Reading an antibody interface on a TadE-like protein

An aspartate near the start of a helix is the landmark of this site on the TadE-like protein of Actinophytocola oryzae. The binder is an antibody Fv. All structures and binding outcomes here come from computation, and none has been measured.

Target: MLVLGLSLSALSAAIAQVHCIDAAREAARLTAQGDPDRGIAAATEIAPKNAEININMTGEHIEVEVHATPPNTLLPGLHLHAKAVAIREPNGPSG

Starting design: VH: EVQLQQSGTVLARPGTSVKMSCKASGYTFTKYILHWVKQRPGQGLEWIGSILPKKDKVNYKQKFKGKAKLTAVTSASTAYMEVNSLTNEDSAVYYCTRAGLRSSFEYWGQGTLVTVSA VL: DIQMTQTTSSLSASLGDRVTIGCRASQDIGNALNWYQQKPDGAVRLLIYYTDSLASGVPSRFSGSGSGTHFSLTISNLEQEDIGTYFCHQYNNMIRTFGSGTKLEIK

In silico complex, binder last:
């Protein structure tokens, strides 16, 4: 009973971590194309429901951080974190 | 074409609340963030906050937390803002706006004038 | 919060003039800056995004420049329809802020 519950919690946390990584990467990609609002929207669809998504831009560098807690965890204090970086794409006529 | 149609002028008494609307058309309402902007008479523009309609995910400028409440009804493609505990400082034109390409505020509603007077 | 400063609150110029409106950020915002025009009737439109990219339908006499903390909007060959108030706006993080605006009048 307890071993099965703990194993399912660990699997759920691992799946949530993958979603955090994918969310961070997608937000970074869209922000690099010059659309951080679309980046936030897309990342929110991918990330766990409780995820906090932060985009910060410094010059041409983009940094996205995603923070979440795993759902229904038997592992208190476990925090999920993903970070993605990108460089802003040029905005020109040739696209 | 993208259009944001806002509700009409409101005359309100101090201490009451007002709920204004922003009806969106010409795009997929749930896929884009809507922003709200305040402008007091003779003053500049001030960002209030934003909402992602599909997830009801909201962000507020700190001074508007607890003062403004952003909601959305996806079936009606309509966003709402409620401003509570009205004072004279809340007399303003309120705009809704949606980002275009590159998160610029390319699409603006016509504004809702709120006048608070005793 | 990132403060945006437009030190010139109003500006008066003649038709055909070149006008420059400045905007300063309280910290480095890279090129994450837009310019808006608000007409006297209250209508707001986007002029420039990403510091120097012209929005759709905006005349080429409008141009933007700058980076980091100092930015400017230039209107060449001023026309009557350019009357209005011009705002800079930063989007370097999730909290948006605007400059206080520069009102442009035609003599």
């Amino acid at each position: 009973m307890l071993v099965l519950g703990l194993s399912l919690s660990a699997l759920s946390a691992a799946i949530a971590q993958v979603h955090c990584i994918d969310a961070a990467r997608e937000a970074a990609r869209l922000t690099a194309q010059g659309d951080p609002d679309r980046g936030i929207a897309a990342a929110t669809e991918i990330a766990p429901k409780n995820a906090e998504i932060n985009i910060n831009m410094t010059g041409e560098h983009i940094e996205v951080e995603v923070h979440a807690t795993p759902p229904n965890t038997l592992l208190p204090g476990l925090h999920l974190h993903a970070k993605a970086v990108a460089i802003r794409e040029p905005n020109g006529p040739s696209g | 074409e993208v259009q944001l149609q806002q509700s009409g002028t409101v005359l309100a008494r101090p201490g009451t609340s007002v709920k204004m609307s922003c009806k969106a058309s010409g795009y997929t309402f749930t896929k884009y963030i809507l922003h709200w902007v305040k402008q007091r008479p003779g003053q500049g523009l001030e960002w209030i906050g934003s909402i992602l309609p599909k997830k009801d995910k909201v962000n507020y400028k700190q001074k508007f937390k607890g003062k403004a409440k952003l909601t959305a009804v996806t079936s009606a493609s309509t966003a709402y803002m409620e401003v509570n505990s009205l004072t004279n400082e809340d007399s303003a034109v309120y705009y809704c706006t949606r980002a275009g390409l590159r998160s610029s505020f390319e699409y603006w509603g016509q504004g809702t004038l709120v006048t608070v007077s005793a | 919060d990132i403060q945006m400063t437009q030190t010139t609150s109003s500006l008066s110029a003649s038709l055909g003039d070149r006008v420059t409106i400045g905007c300063r950020a309280s910290q480095d915002i890279g090129n994450a800056l837009n310019w808006y025009q608000q007409k006297p009737d209250g209508a707001v439109r986007l002029l420039i995004y990403y510091t120097d990219s012209l929005a759709s339908g905006v005349p080429s006499r409008f141009s933007g420049s700058g980076s980091g903390t100092h930015f400017s909007l230039t209107i060449s060959n001023l026309e009557q329809e350019d009357i209005g108030t011009y705002f800079c706006h930063q989007y370097n993080n999730m909290i948006r802020t605007f400059g206080s605006g520069t009102k442009l009048e035609i003599k």

Numbering runs sequentially along each chain. Binder residues are labelled heavy-chain or light-chain, and all others belong to the target. The landmark, Asp37, starts out hydrogen-bonded to heavy-chain His35 and salt-bridged to light-chain Arg96. Each round edits the incumbent, the best design so far, and is judged against it.

1. The light-chain edits are tyrosine 49 to serine, tyrosine 50 to glutamate and asparagine 92 to valine. Light-chain Tyr49 has no steady contact, light-chain Tyr50 touches Asn91 and hydrogen-bonds to Arg88, and light-chain Asn92 bonds to the Met57 backbone. Will the target be bound less tightly? Prediction: No, about equally tightly, so the incumbent stays. The glutamate forms a salt bridge with Arg88, while the valine touches Met57 without hydrogen bonding. Gains and losses may cancel.

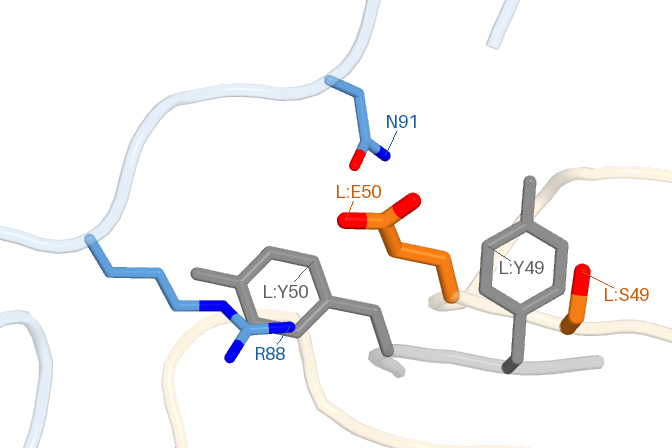
Light-chain tyrosine 50 to glutamate and tyrosine 49 to serine with Arg88 and Asn91, old side chains in gray, new ones in orange and target residues in blue. Dashes in these pictures mark polar contacts in a single prediction; the text goes by what most predictions agree on, which may be fewer bonds.

2. Heavy-chain lysine 57 to asparagine accompanies light-chain tyrosine 50 to valine. The lysine lies against Thr44 and bonds to the Ala51 backbone, and the tyrosine meets Arg88 and Asn91. Is complex formation favoured or disfavoured? Prediction: Neither, and the edits are dropped. The asparagine only grazes Ala51 and Ile53, and the valine loses steady contact. The binder shifts and light-chain Met94 reaches Ile55, which may compensate.

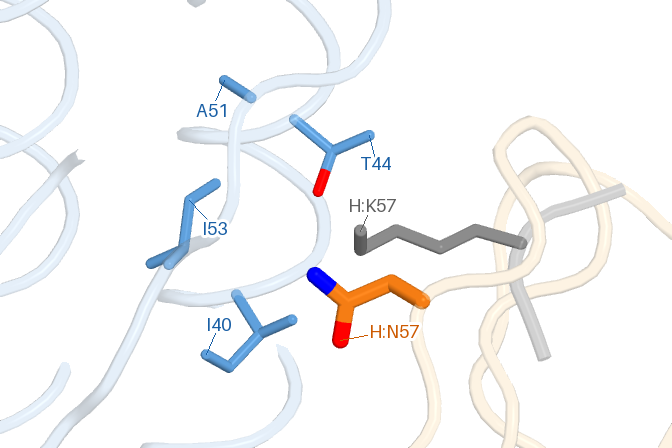
Heavy-chain lysine 57 to asparagine, with Thr44, Ala51 and Ile53.

3. Heavy-chain arginine 102 to tyrosine comes with light-chain glycine 30 to tyrosine. The arginine, in CDR-H3, touches Gly34 and hydrogen-bonds to Asn91, while the glycine skims Gly59. What happens to affinity? Prediction: It rises, making this the incumbent. Heavy-chain Tyr102 rests on Gly34 and Pro93, and light-chain Tyr30 on Gly59. Flat rings plausibly suit the exposed backbone around glycines, though neither edit can be credited alone.

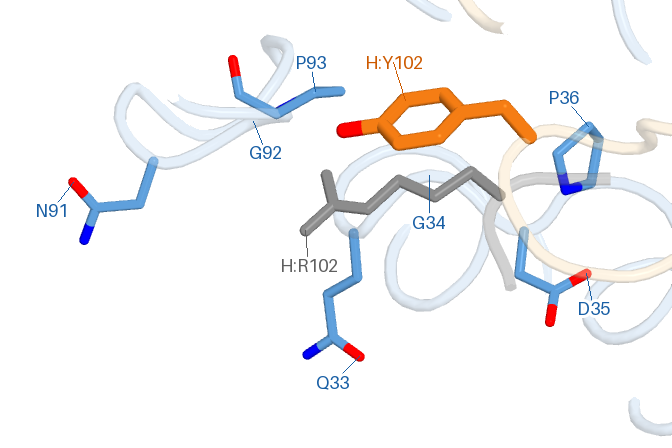
Heavy-chain arginine 102 to tyrosine, with Gly34, Asn91 and Pro93.

4. The heavy-chain edits are lysine 55 to arginine, at a CDR-H2 position touching Thr44, and alanine 99 to serine, against Asp37. Does this variant improve binding? Prediction: Yes, and both edits are carried forward. The arginine hydrogen-bonds to the backbone of Thr44, Ala47 and Pro48 and lies along Lys49, while the serine stays against Asp37. Arginine's forked tip suits the free carbonyls at a helix end, but the serine may also contribute.

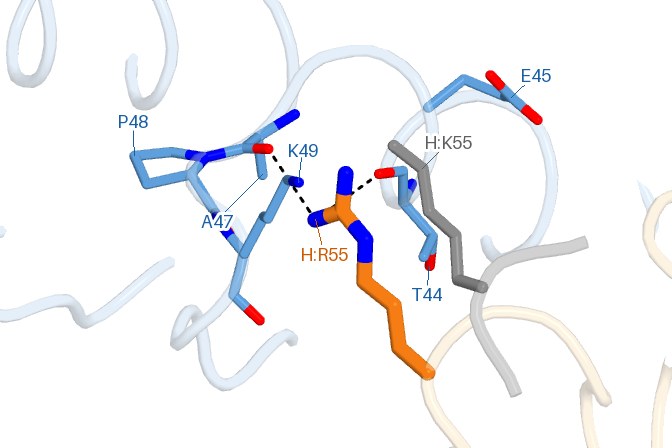
Heavy-chain lysine 55 to arginine, with Thr44, Ala47, Pro48 and Lys49.

5. The edit is light-chain tyrosine 49 to valine, at a framework position that just brushes Pro93. Will the target be bound less tightly? Prediction: No, about as tightly as by the incumbent, which remains. The valine makes no steady contact, and heavy-chain Tyr102 leaves Gly34. With serine also tolerated in round 1, this position appears peripheral.

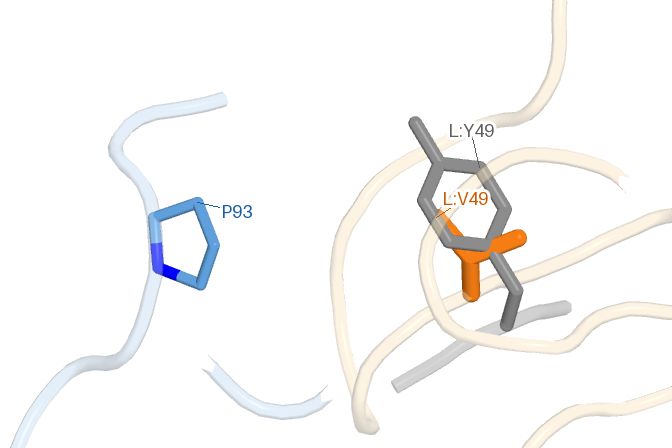
Light-chain tyrosine 49 to valine, with Pro93.

6. The light-chain edits are tyrosine 30 to arginine and tyrosine 50 to arginine. The first ring now touches Arg88 and bonds to the backbone of Gly59 and Glu60, and the second lies on Gly92 and Pro93. Is complex formation favoured or disfavoured? Prediction: Essentially unaffected, so the tyrosines stay. Light-chain Arg30 gains a salt bridge to Glu60 and a bond to the Glu89 backbone, while light-chain Arg50 makes only faint contact. Exposed polar bonds may merely repay the lost ring packing.

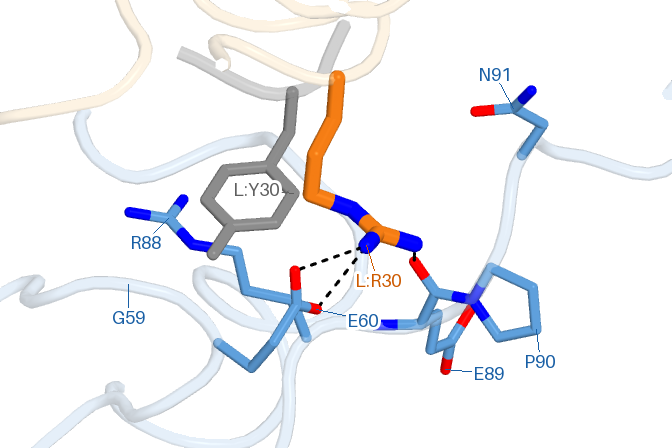
Light-chain tyrosine 30 to arginine, with Gly59, Glu60, Arg88 and Glu89.

7. The edit is heavy-chain serine 103 to arginine. This CDR-H3 serine nestles against Pro36 and Asp37, hydrogen-bonding to Asp35 and the Asp37 backbone. What does the edit do to affinity? Prediction: It lowers it sharply and is rejected. The model cannot place the variant with confidence. Two nearby aspartates might seem to invite a positive charge, but the space probably fits only a small side chain.

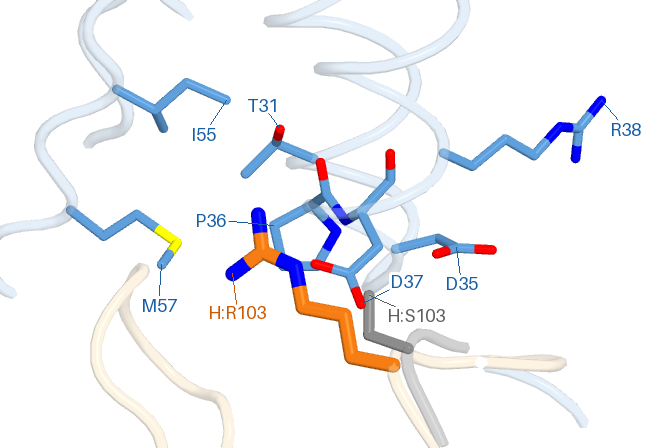
Heavy-chain serine 103 to arginine, laid onto the earlier design's pose, with Asp35, Pro36, Asp37 and Arg38.

8. Heavy-chain leucine 52 to isoleucine joins light-chain asparagine 92 to leucine and methionine 94 to tryptophan. The old residues respectively touch Ala41 and Thr44, hydrogen-bond to Arg88, and touch Ile55. Is binding improved? Prediction: No, it regresses, and the incumbent stays. The isoleucine trades Ala41 for Ile40, the new leucine meets Arg88 without bonding, and the tryptophan adds Ile40 contact and a bond to the Ile55 backbone. Heavy-chain Ser103 loses touch with Pro36, so the added bulk may disturb the central fit, though no edit is isolated.

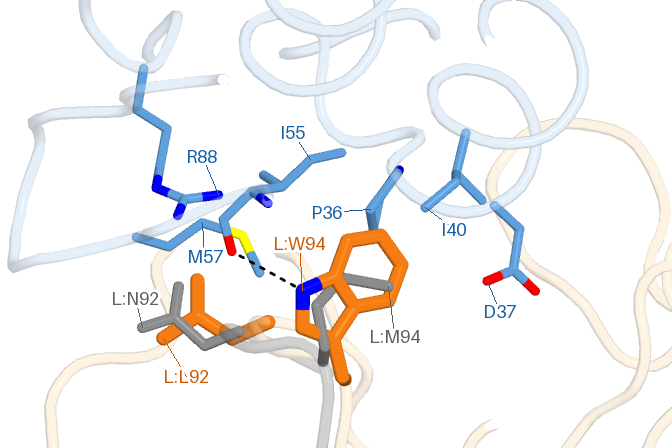
Light-chain methionine 94 to tryptophan and asparagine 92 to leucine, with Ile40, Ile55 and Arg88.

9. Heavy-chain isoleucine 33 to threonine and serine 103 to leucine come with light-chain asparagine 92 to serine. The isoleucine covers Asp37 and Ile40, the serine bonds to Asp35 and Asp37, and the asparagine bonds to Arg88. Will the target be bound less tightly? Prediction: Yes, far less, and nothing is kept. No reliable pose emerges. Given round 7, the leucine is the likeliest cause, being larger than serine and without its hydroxyl.

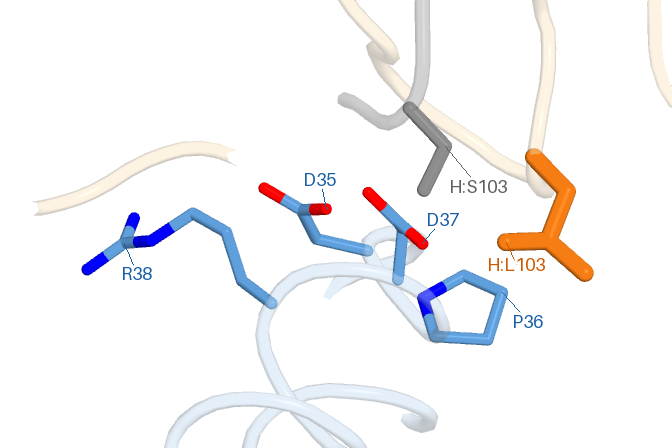
Heavy-chain serine 103 to leucine, with Asp35, Pro36 and Asp37.

10. Heavy-chain serine 99 to arginine is paired with light-chain tyrosine 30 to glycine. The serine abuts Asp37, and the tyrosine spans Gly59, Glu60 and Arg88. Is complex formation favoured or disfavoured? Prediction: Strongly disfavoured, so both edits are discarded. The binder's position becomes uncertain. The starting design docks with that same glycine, which points to arginine crowding Asp37, although losing the ring may add to the cost.

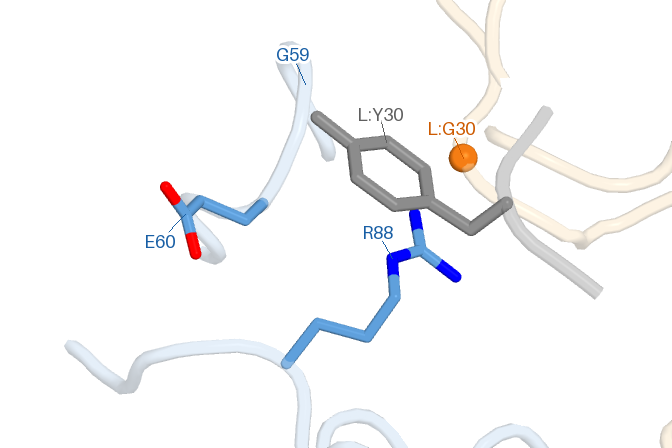
Light-chain tyrosine 30 to glycine, with Gly59, Glu60 and Arg88.

11. The edit is heavy-chain glycine 100 to proline, at a CDR-H3 position that hardly reaches Asp35. What does it do to affinity? Prediction: It lowers it greatly, and the glycine stays. No dependable complex is modelled. So faint a contact cannot explain this, but proline restricts the backbone and may deform the loop that presents heavy-chain Ser103.

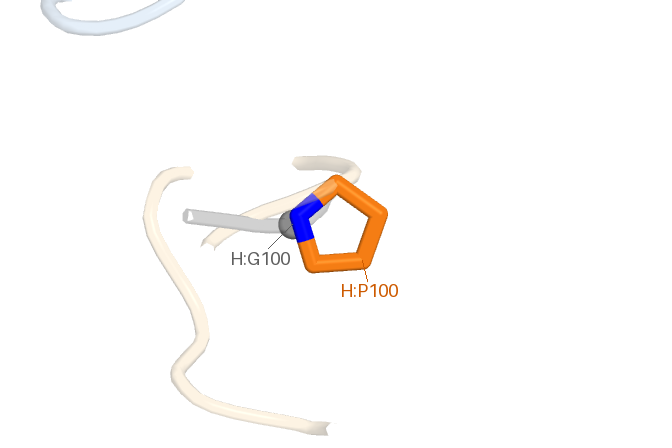
Heavy-chain glycine 100 to proline, with no target residue close enough to draw.

12. The edit is heavy-chain tyrosine 102 to asparagine. The ring lies on Gly34 and Pro93, and its main chain bonds to Asp35. Does this variant improve binding? Prediction: No, it is neither better nor worse, so the incumbent holds. Asparagine keeps the Asp35 bond and hydrogen-bonds to the backbone of Gln33 and Gly34. Polar bonds can apparently stand in for the ring here.

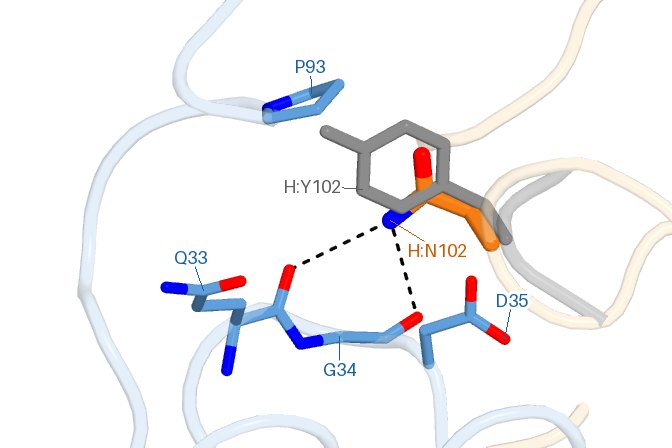
Heavy-chain tyrosine 102 to asparagine, with Gln33, Gly34, Asp35 and Pro93.

13. The edit is heavy-chain lysine 57 to arginine, in CDR-H2, where the lysine now touches only Ile40. Will the target be bound less tightly? Prediction: No, more tightly, and this becomes the incumbent. The arginine lies against Thr44 and Ile53 and hydrogen-bonds to Thr44 and the Ala51 backbone. Its reach and broad tip seem to link the helix to the adjoining strand. The gain comes even though heavy-chain Arg55 gives up its bonds to the target backbone.

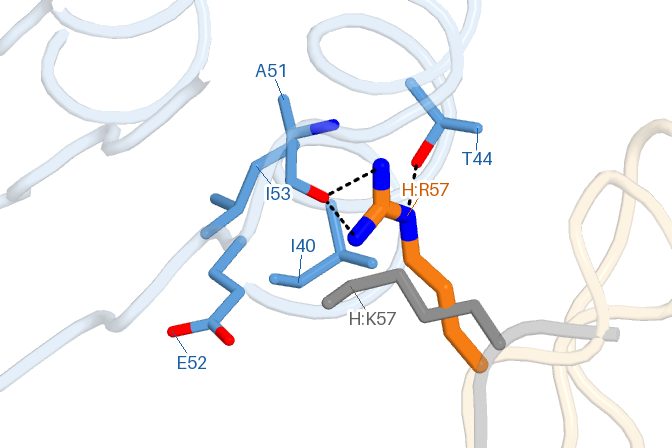
Heavy-chain lysine 57 to arginine, with Ile40, Thr44, Ala51 and Ile53.

14. The edit is heavy-chain serine 103 to isoleucine, at the position bonded to Asp35 and the Asp37 backbone. Is complex formation favoured or disfavoured? Prediction: Heavily disfavoured, and the serine is retained. Isoleucine scarcely contacts Asp35, and heavy-chain Tyr102 loses its hold on Gly34 and Asp35. A branched, nonpolar side chain probably pushes the loop away, and a new bond from heavy-chain Ser99 to Asp37 does not make up for it.

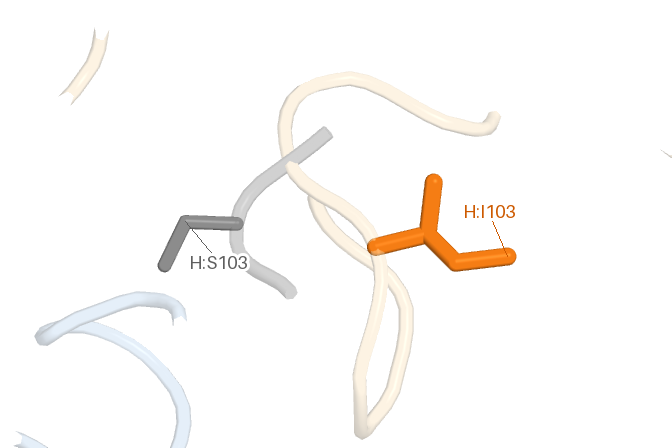
Heavy-chain serine 103 to isoleucine, with the old binder laid onto the new pose and no target residue near enough to draw.

15. Heavy-chain serine 103 to arginine is combined with light-chain tyrosine 91 to leucine. The serine bonds to Asp35 and Asp37, while the tyrosine touches Pro36 and bonds to the Gly34 backbone. What happens to affinity? Prediction: It falls steeply, leaving the incumbent in place. The pose is unresolved. The arginine alone does similar damage in round 7, so little can be inferred about the leucine.

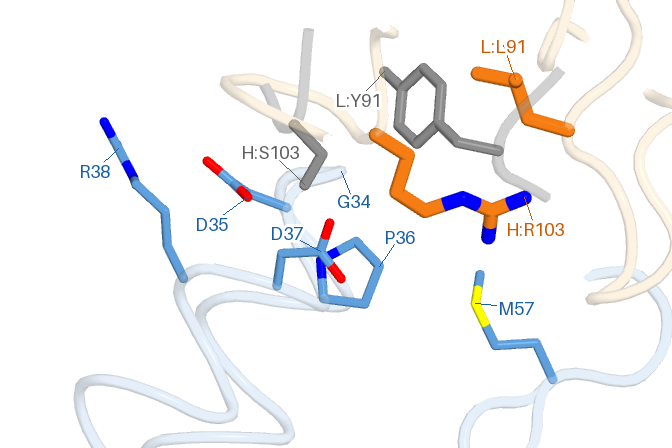
Heavy-chain serine 103 to arginine and light-chain tyrosine 91 to leucine, with Gly34, Asp35, Pro36 and Asp37.

16. Heavy-chain serine 99 to glycine accompanies light-chain tyrosine 50 to glutamate. The serine touches Asp37, and the tyrosine covers Gly92 and Pro93. Is binding improved? Prediction: No, it regresses badly, and neither edit is kept. Glycine nearly loses Asp37, the glutamate only brushes Gln33, Gly34, Arg88 and Asn91, and light-chain Tyr91 loses its Gly34 bond. Glutamate is tolerated in round 1, so glycine may be loosening CDR-H3, but the surrounding sequence has since changed.

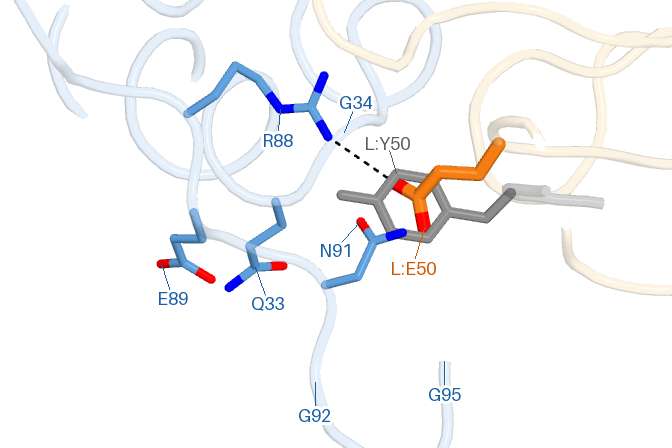
Light-chain tyrosine 50 to glutamate, with Gln33, Gly34, Arg88 and Asn91.

17. Heavy-chain isoleucine 33 to valine and leucine 101 to glycine join light-chain tyrosine 91 to threonine. The isoleucine touches Asp37 and Ile40, the leucine grazes Asp35, and the tyrosine meets Gly34 and Pro36. Will the target be bound less tightly? Prediction: No, more tightly, and all three edits enter the incumbent. Valine keeps Asp37, while glycine and threonine only skim Asp35 and Pro36 respectively. Heavy-chain Arg57 gains Ile40 and light-chain Tyr30 gains Pro90, but heavy-chain Tyr102 loses its packing. The contacts do not clearly explain the gain; smaller side chains may relieve crowding.

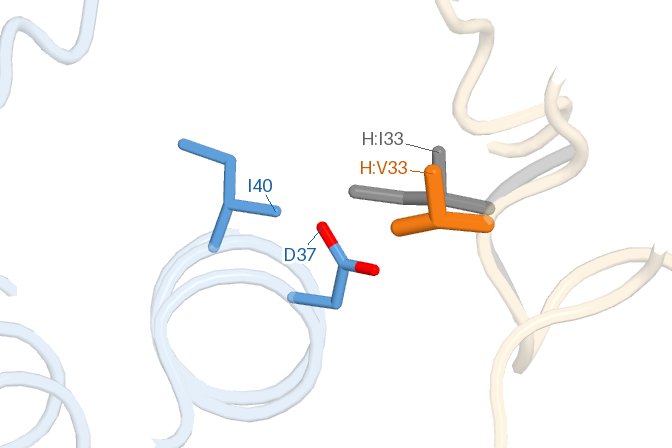
Heavy-chain isoleucine 33 to valine, with Asp37 and Ile40.

18. Heavy-chain glutamate 106 to glycine comes with light-chain asparagine 92 to glutamine. The glutamate has no steady contact, and the asparagine hydrogen-bonds to Arg88. Is complex formation favoured or disfavoured? Prediction: Neither, so the incumbent stands. The glycine stays clear of the target, and glutamine keeps the Arg88 bond, suggesting that either amide serves. Light-chain Met94 gains Met57, while heavy-chain Tyr102 loses its Asp35 bond.

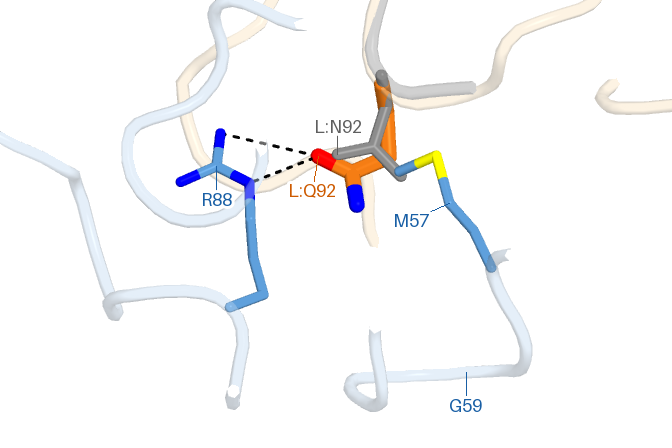
Light-chain asparagine 92 to glutamine, with Met57, Gly59 and Arg88.

The best design overall comes from round 17 and is predicted to bind far better than the start, with a confidently modelled interface. It carries heavy-chain Val33, Arg55, Arg57, Ser99, Gly101 and Tyr102, and light-chain Tyr30 and Thr91.

Final design: VH: EVQLQQSGTVLARPGTSVKMSCKASGYTFTKYVLHWVKQRPGQGLEWIGSILPKRDRVNYKQKFKGKAKLTAVTSASTAYMEVNSLTNEDSAVYYCTRSGGYSSFEYWGQGTLVTVSA VL: DIQMTQTTSSLSASLGDRVTIGCRASQDIYNALNWYQQKPDGAVRLLIYYTDSLASGVPSRFSGSGSGTHFSLTISNLEQEDIGTYFCHQTNNMIRTFGSGTKLEIK

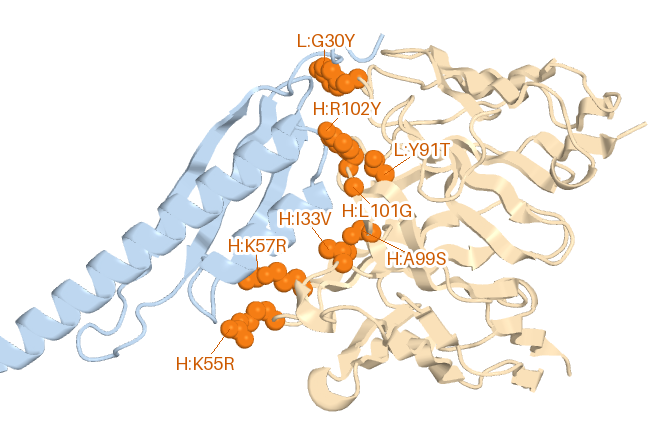
The whole final complex, with the target in pale blue, the binder in pale orange and side chains that differ from the start as orange spheres.

The predictions favour a close, polar fit around Asp35, Pro36 and Asp37. Heavy-chain Ser103 supplies a small hydrogen-bonding side chain there, with a small residue such as serine at heavy-chain 99 and glycine at heavy-chain 100. Heavy-chain His35 and light-chain Arg96 also hold Asp37, though neither is tested by an edit.

Farther along the helix, the predictions favour long, basic side chains. Arginine at heavy-chain 57 links Thr44 to Ala51 and Ile53, heavy-chain Arg55 lies along Thr44 and Lys49, and heavy-chain Lys54 pairs with Glu45. The edges appear more forgiving, accepting tyrosine or arginine at light-chain 30, either amide at light-chain 92, and tyrosine or asparagine at heavy-chain 102.

The changes to avoid, by these predictions, are bulky side chains at heavy-chain 103, proline at heavy-chain 100 and, less certainly, arginine or glycine at heavy-chain 99. Near the target's aspartates, fit appears to matter more than added positive charge.